# Design review: a nanobody against a Burkholderiaceae DNA glycosylase

The starting design is a 115-residue nanobody that sets its three CDR loops against the strands and an N-terminal stretch of its target, a Burkholderiaceae 3-methyladenine DNA glycosylase/8-oxoguanine DNA glycosylase (possibly a single domain of it).

Target sequence: MSAVQRTDEVPEPAEDASATLELPFRAPYDWPRMLRFLAGRATPGVEAVEDGAWLRAIDFNGASGTLAVRRHARKRCLVAQIDGPVSRHAAALAAPLGRVFDIHANPAAIAGGLGADPWLGPLVTAAPGLRVPGAWSGF

Starting nanobody: EVQLVESGGGLVQTGDSLRLSCAASGSFFPLRNFAWFRQAPGKQRELVARVSHQGKTNYADFAKVRFTISRDTAKQTVYLQMSSLRPEDTAVYYCAVKLFGEYYWGQGTQVTVSS

This is the structural model for those sequences.
Amino acid sequence: MSAVQRTDEVPEPAEDASATLELPFRAPYDWPRMLRFLAGRATPGVEAVEDGAWLRAIDFNGASGTLAVRRHARKRCLVAQIDGPVSRHAAALAAPLGRVFDIHANPAAIAGGLGADPWLGPLVTAAPGLRVPGAWSGF
Amino acid sequence: EVQLVESGGGLVQTGDSLRLSCAASGSFFPLRNFAWFRQAPGKQRELVARVSHQGKTNYADFAKVRFTISRDTAKQTVYLQMSSLRPEDTAVYYCAVKLFGEYYWGQGTQVTVSS
């Protein structure tokens, strides 16, 4: 499949606008486990997990669009593709996306702090890179 | 893997109507944005119409009055209803889906409008 060829002299309509955010995380990050968790709670018609990505309809500051998040193949970051009019607000979406995917968590500190806990330690040790997904309110 | 299969093209006369269909599979249809593009001989592929996952539509200027894009989630199908066809509408028409910021499209269906 090929990318769409747009005329150079015509501005891109708002519905065709897009933006990309990179969301760096400290390794390890258990992306497959995060996707399984999100798939289990996905709201029908609003969000889905597909082909290694989390998909969601969003509305933000009166602008609508869609969001697809996947792990970068080589870099230690998630990649959020934002499509539609909402993409003009991409920078403002970085913080809430970081909270949803818990990208600022420090896995070494979590393992060190919780690894000794008799109840939680085995869970943390068995699942390096485990993250606690945040709520996605209003999107 | 997403698959788009266009149908409904053919040879018609000036003034005729024609409905193009695009069967989409292999993607989560409710969250996807679709479009129709066309490419006339010797010209670049150009947008005809698009429909968002919410059903919002946009049209190229030449299409605003004469063409209607629609989608049917239950049938996983996107349509382009074309009316008052003119010879300049002769082109290969492509259904497209937007994936990760880029459009992907099928093989196309030929529409030929004779005078």

Numbering is sequential along each chain, not by an antibody scheme. In CDR1, Leu31 rests on a target patch around Val46 and Leu55, while Arg32 forms a salt bridge with target Glu50. CDR2 meets the target's Ser64 to Thr66, and its Arg50 pairs with target Asp16. CDR3 reaches both that aspartate and the strand surface around target Ala68.

Binding has not been measured, and every structure and outcome here is a computed prediction. Each variant is compared with the parent sequence, the best design up to that point.

## 1. F100W

Phe100 in CDR3 lies against target Ala53, Ala68, Arg70 and Gln81. Tryptophan is predicted to boost binding and joins the parent sequence. It keeps those contacts and adds target Val69, so the larger ring probably covers this surface more fully.

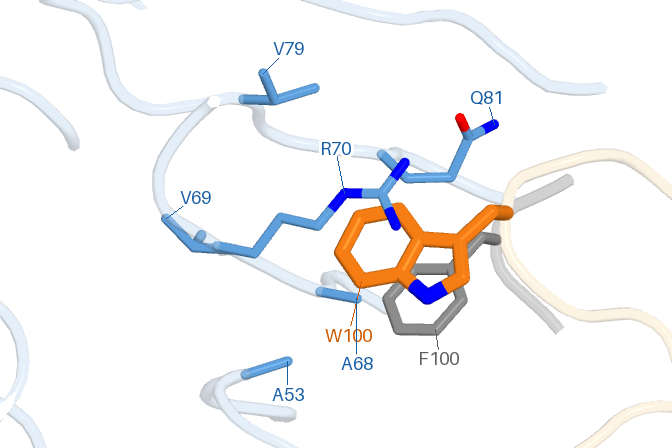
F100W, with the old side chain in gray, the new one in orange, and target residues including Ala53, Val69, Arg70 and Gln81 in blue. In every panel, a dashed line is a polar contact in that particular model; only those that persist from model to model count as bonds in the text.

## 2. N58F

This mutation replaces CDR2's Asn58, which rests on target Pro13. Predicted binding is essentially unchanged, and asparagine stays. The phenylalanine only grazes target Glu12, apparently finding little surface to cover.

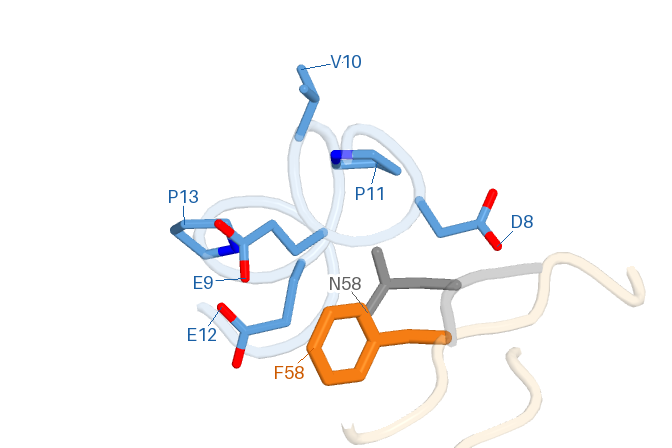
N58F beside target Pro11, Glu12 and Pro13.

## 3. Y103Q

Tyr103 in CDR3 leans on target Asp16 and hydrogen-bonds to it. The glutamine variant underperforms in silico and is dropped. Gln103 makes no lasting contact, the nanobody shifts, and its Asn58 loses target Pro13 while its Lys98 loses a salt bridge to Asp16. The tyrosine may therefore help hold neighboring contacts in place.

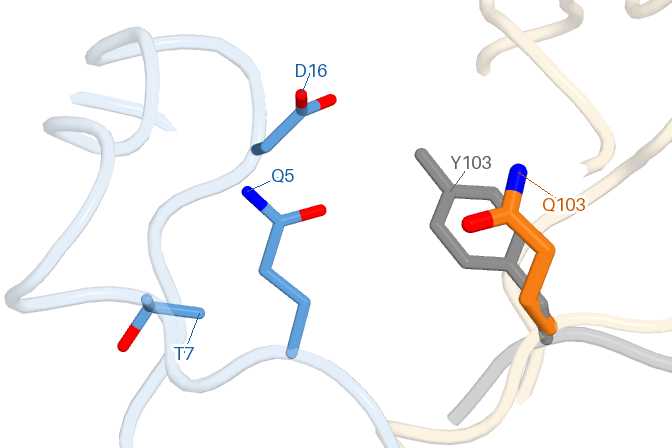
Y103Q with target Gln5, Thr7 and Asp16.

## 4. E102F

Glu102 in CDR3 has no consistent contact with the target. Phenylalanine is computed to be about neutral and is not adopted. It finds no partner either, which suggests that this position lies outside the interface.

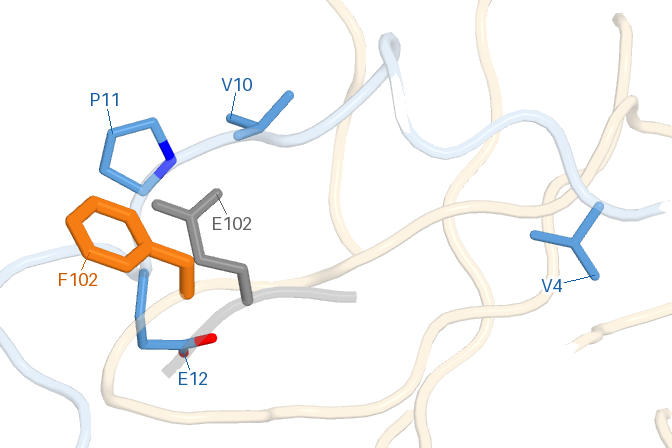
E102F with target Val4, Val10, Pro11 and Glu12.

## 5. S27K

Ser27 in CDR1 hydrogen-bonds to target Glu50. With lysine, predicted binding is about the same, so serine remains. Lys27 lies against target Ala48 and Glu50 and makes a backbone hydrogen bond to the latter, but no salt bridge. The binder's Phe28 loses its own backbone bond to Glu50, so the changes may cancel.

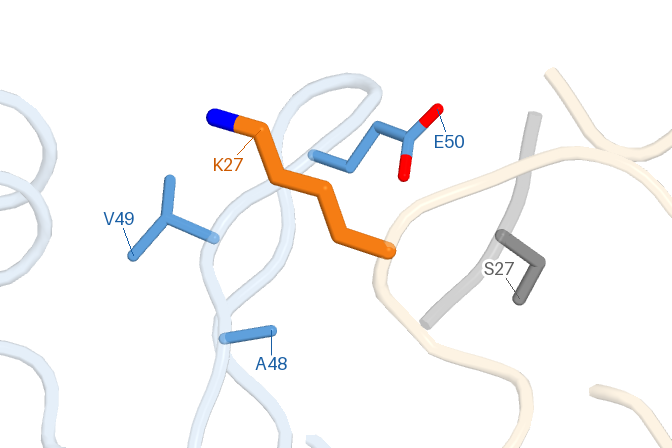
S27K near target Ala48, Val49 and Glu50, with the old binder overlaid on the new pose.

## 6. W100D

The binder's Trp100 covers target Ala53, Ala68, Val69, Arg70 and Gln81. Aspartate brings a predicted loss, and tryptophan is retained. Asp100 forms a salt bridge with Arg70, but the charge pair seems insufficient to replace the ring's broad packing.

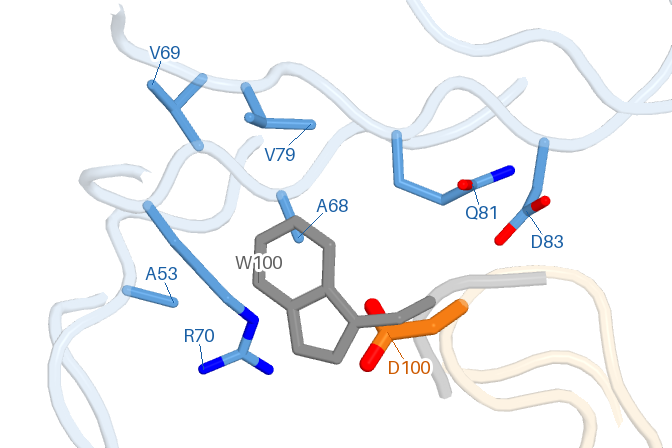
W100D among target Ala53, Ala68, Arg70 and Gln81.

## 7. H53Y

His53 in CDR2 sits over target Gly65 and Thr66. The tyrosine variant outperforms in silico, making H53Y/F100W the parent sequence. Tyr53 preserves the packing and adds a hydrogen bond to the Gly65 backbone, a likely source of the gain. Glycine has no side chain, which lets a ring approach the main chain closely.

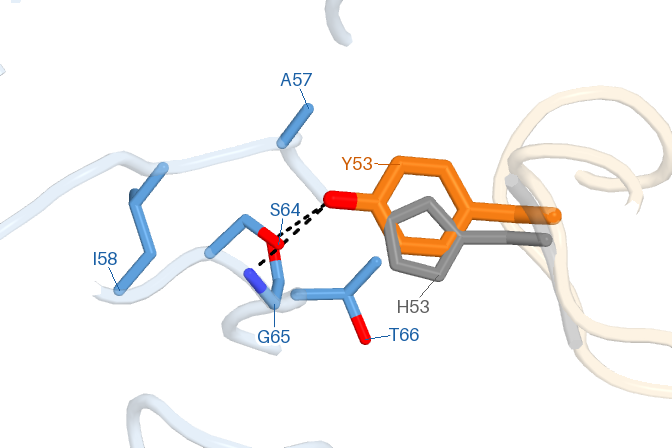
H53Y beside target Ser64, Gly65 and Thr66.

## 8. F28L

In the current parent sequence, CDR1's Phe28 contacts target Ala48, Val49, Glu50, Ala53 and Leu55. Leucine is computed to be unfavorable and is set aside. It keeps Ala48, Glu50 and Leu55 but misses Val49 and Ala53, so the likely cost is packing given up with no new interaction in return.

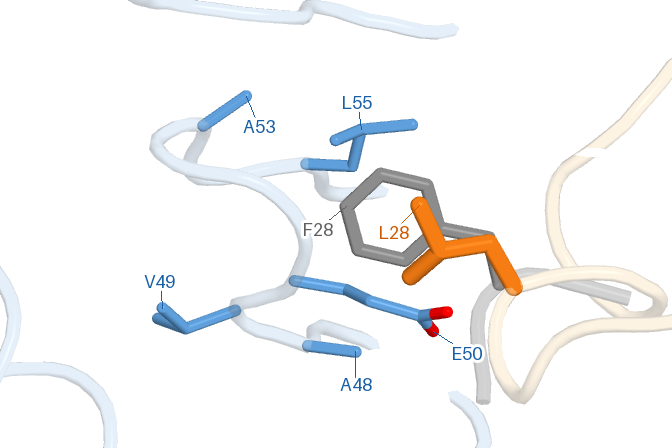
F28L with target Ala48, Val49, Glu50, Ala53 and Leu55.

## 9. P30L

Pro30 in CDR1 just brushes target Gly45. Predicted binding is reduced with leucine, so proline stays. Leu30 actually makes fuller contact with Gly45, and the contacts do not explain the loss. Proline's rigidity may help shape the loop.

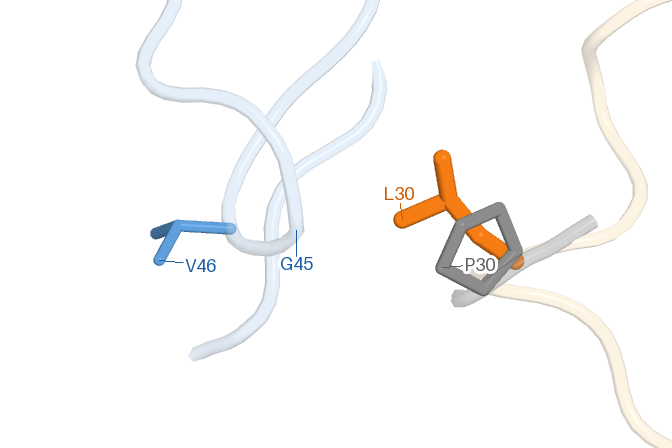
P30L next to target Gly45 and Val46.

## 10. G101R

Gly101 in CDR3 makes only glancing contact with target Ser18 and Gln81. Arginine is predicted to diminish binding sharply and is discarded. It lies against Gln81, and the nanobody moves. The binder's Trp100 loses target Ala53, while its Lys98 salt bridge and Tyr103 hydrogen bond to target Asp16 both break. New contacts with target Thr7, Val10 and Glu12 do not compensate. The original fit may need glycine's small size or backbone freedom.

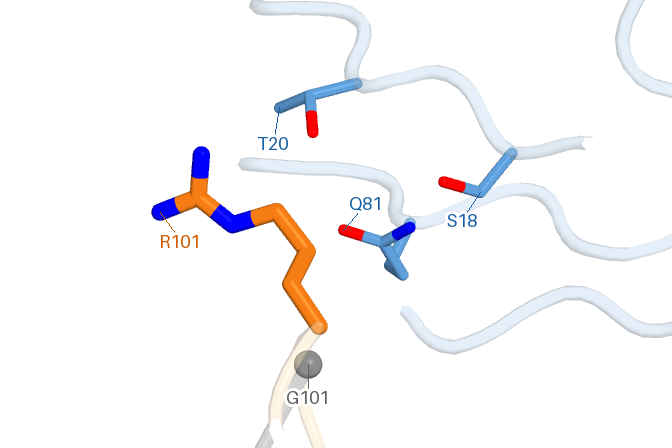
G101R near target Ser18, Thr20 and Gln81.

## 11. Y53R

The binder's Tyr53 covers target Gly65 and Thr66 and hydrogen-bonds to the glycine's backbone. Arginine produces a large predicted loss, and tyrosine is kept. Arg53 merely skims these residues and target Ala57, the pose changes, and the binder's Lys56 loses its packing and salt bridge with target Glu15. A flexible, charged chain probably seats less well here than a ring.

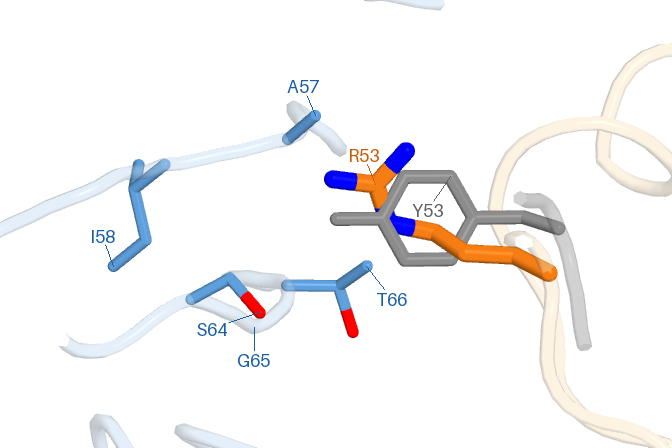
Y53R with target Ala57, Gly65 and Thr66.

## 12. Q54L

Gln54 in CDR2 hydrogen-bonds to target Ser64. Leucine underperforms in silico and is not carried forward. It hardly reaches Ser64, and its nonpolar side chain cannot make the hydrogen bond, which likely accounts for the loss.

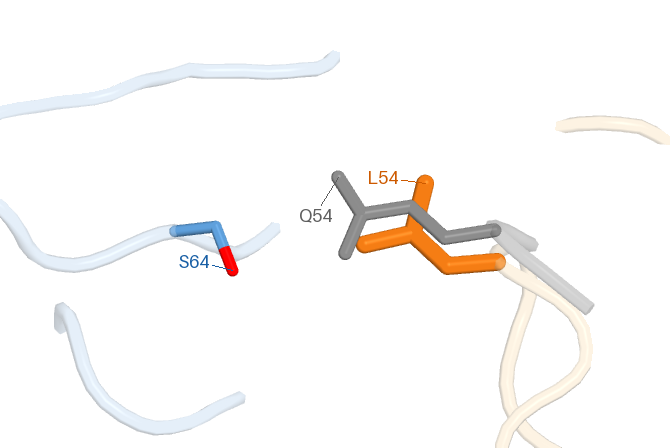
Q54L beside target Ser64.

## 13. W100I

Isoleucine replaces the binder's Trp100, whose ring spans target Ala53, Ala68 to Arg70, and Gln81. The mutation is computed to be strongly unfavorable and is dropped. Ile100 retains only Gln81. Elsewhere, the binder's Glu1 and Lys56 lose target Asp51 and Glu15, respectively, although its Tyr53 gains target Ala57. Hydrophobicity alone appears insufficient at position 100.

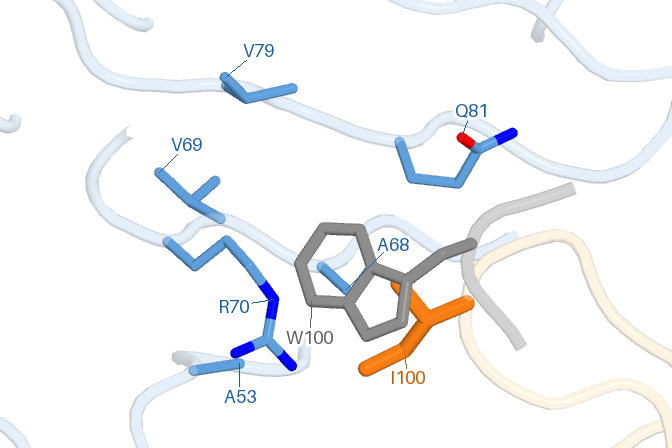
W100I among target Ala53, Ala68, Arg70 and Gln81.

## 14. W100Q

Here glutamine takes the place of the binder's Trp100 on the same strand surface. Predicted binding is greatly reduced, and the parent sequence stands. Gln100 has only faint contact with target Arg70 and Gln81. Added packing between the binder's Lys98 and target Asp16 apparently cannot offset the missing ring.

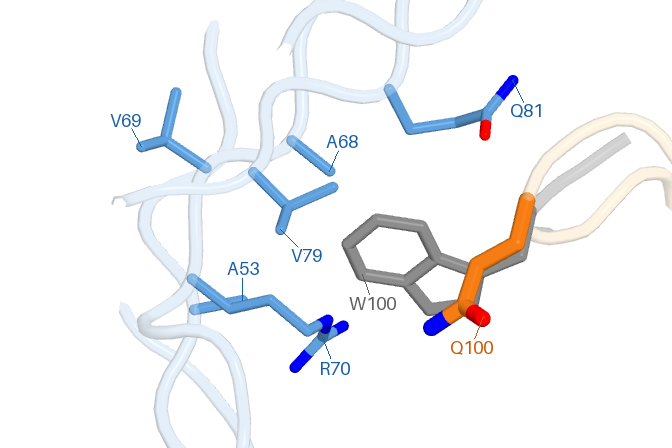
W100Q with target Ala68, Val69, Arg70 and Gln81.

## 15. W100L

This variant exchanges the binder's Trp100, on the patch from target Ala53 to Gln81, for leucine. A large predicted loss follows, so tryptophan stays. Leu100 holds only Gln81 and the nanobody shifts, with its Glu1 losing a backbone bond to target Asp51 as its Lys98 settles against target Asp16. Like isoleucine, leucine seems too compact to span the patch.

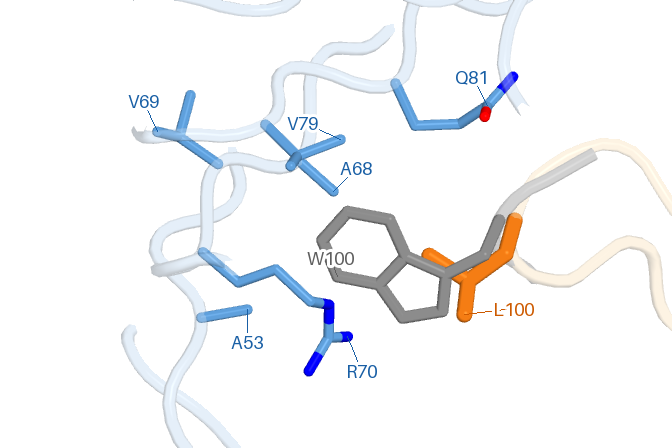
W100L near target Ala53, Val69, Arg70 and Gln81.

## 16. F28S

The binder's Phe28 rests against target Ala48, Val49, Glu50, Ala53 and Leu55. Serine yields a predicted gain and is adopted. Ser28 hydrogen-bonds to Glu50 through both its backbone and its side chain. The binder's Pro30 now sits against target Gly45, while its Ser27 loses a side-chain bond to Glu50. Unlike leucine, serine seems to repay the lost packing with polar bonds, and perhaps lets the loop settle closer.

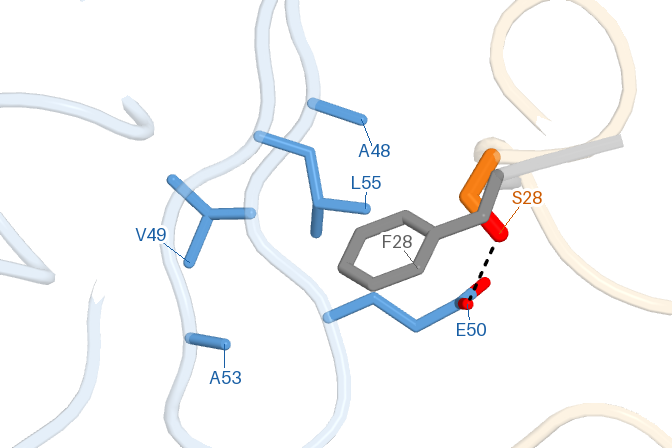
F28S with target Ala48, Val49, Glu50, Ala53 and Leu55.

## The resulting design

The best design is F28S/H53Y/F100W. It far outperforms the starting nanobody in silico, and its interface is predicted with confidence.

Final nanobody: EVQLVESGGGLVQTGDSLRLSCAASGSSFPLRNFAWFRQAPGKQRELVARVSYQGKTNYADFAKVRFTISRDTAKQTVYLQMSSLRPEDTAVYYCAVKLWGEYYWGQGTQVTVSS

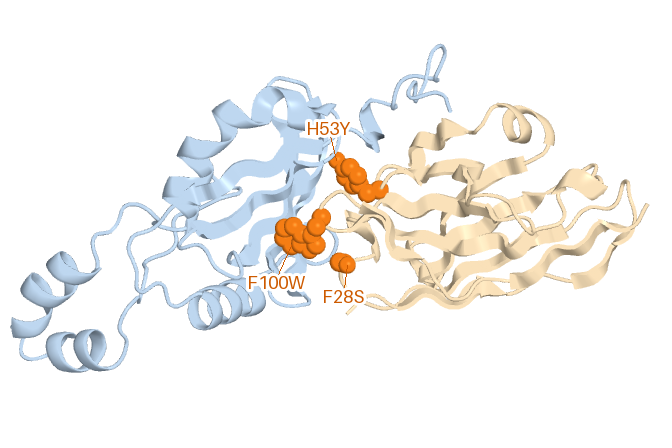
The final complex, with the target in pale blue, the binder in pale orange and the F28S/H53Y/F100W side chains as orange spheres.

## What this target wants from a binder

The predictions favor aromatic rings on the target's strands. At binder position 100, tryptophan does best over target Ala53, Ala68 to Arg70, and Gln81, ahead of phenylalanine. Isoleucine, leucine and glutamine bring large predicted losses, and aspartate is unfavorable despite its salt bridge. At position 53, tyrosine is preferred to histidine over target Gly65 and Thr66, and arginine is strongly disfavored.

The target's acidic residues favor polar partners in these models. Target Glu50 engages binder Ser27, Ser28 and Arg32, with serine outperforming both phenylalanine and leucine at position 28. Target Asp16 engages binder Arg50, Lys98 and Tyr103, and target Glu15 pairs with binder Lys56. These basic residues and the binder's hydrophobic Leu31 are untested by mutation, so their roles rest on modelled contacts alone.

The predictions also favor keeping the binder's Pro30, Gln54, Gly101 and Tyr103. They argue against leucine at 30 or 54, glutamine at 103, and especially arginine at 101. Lysine at 27 and phenylalanine at 58 or 102 offer no computed benefit.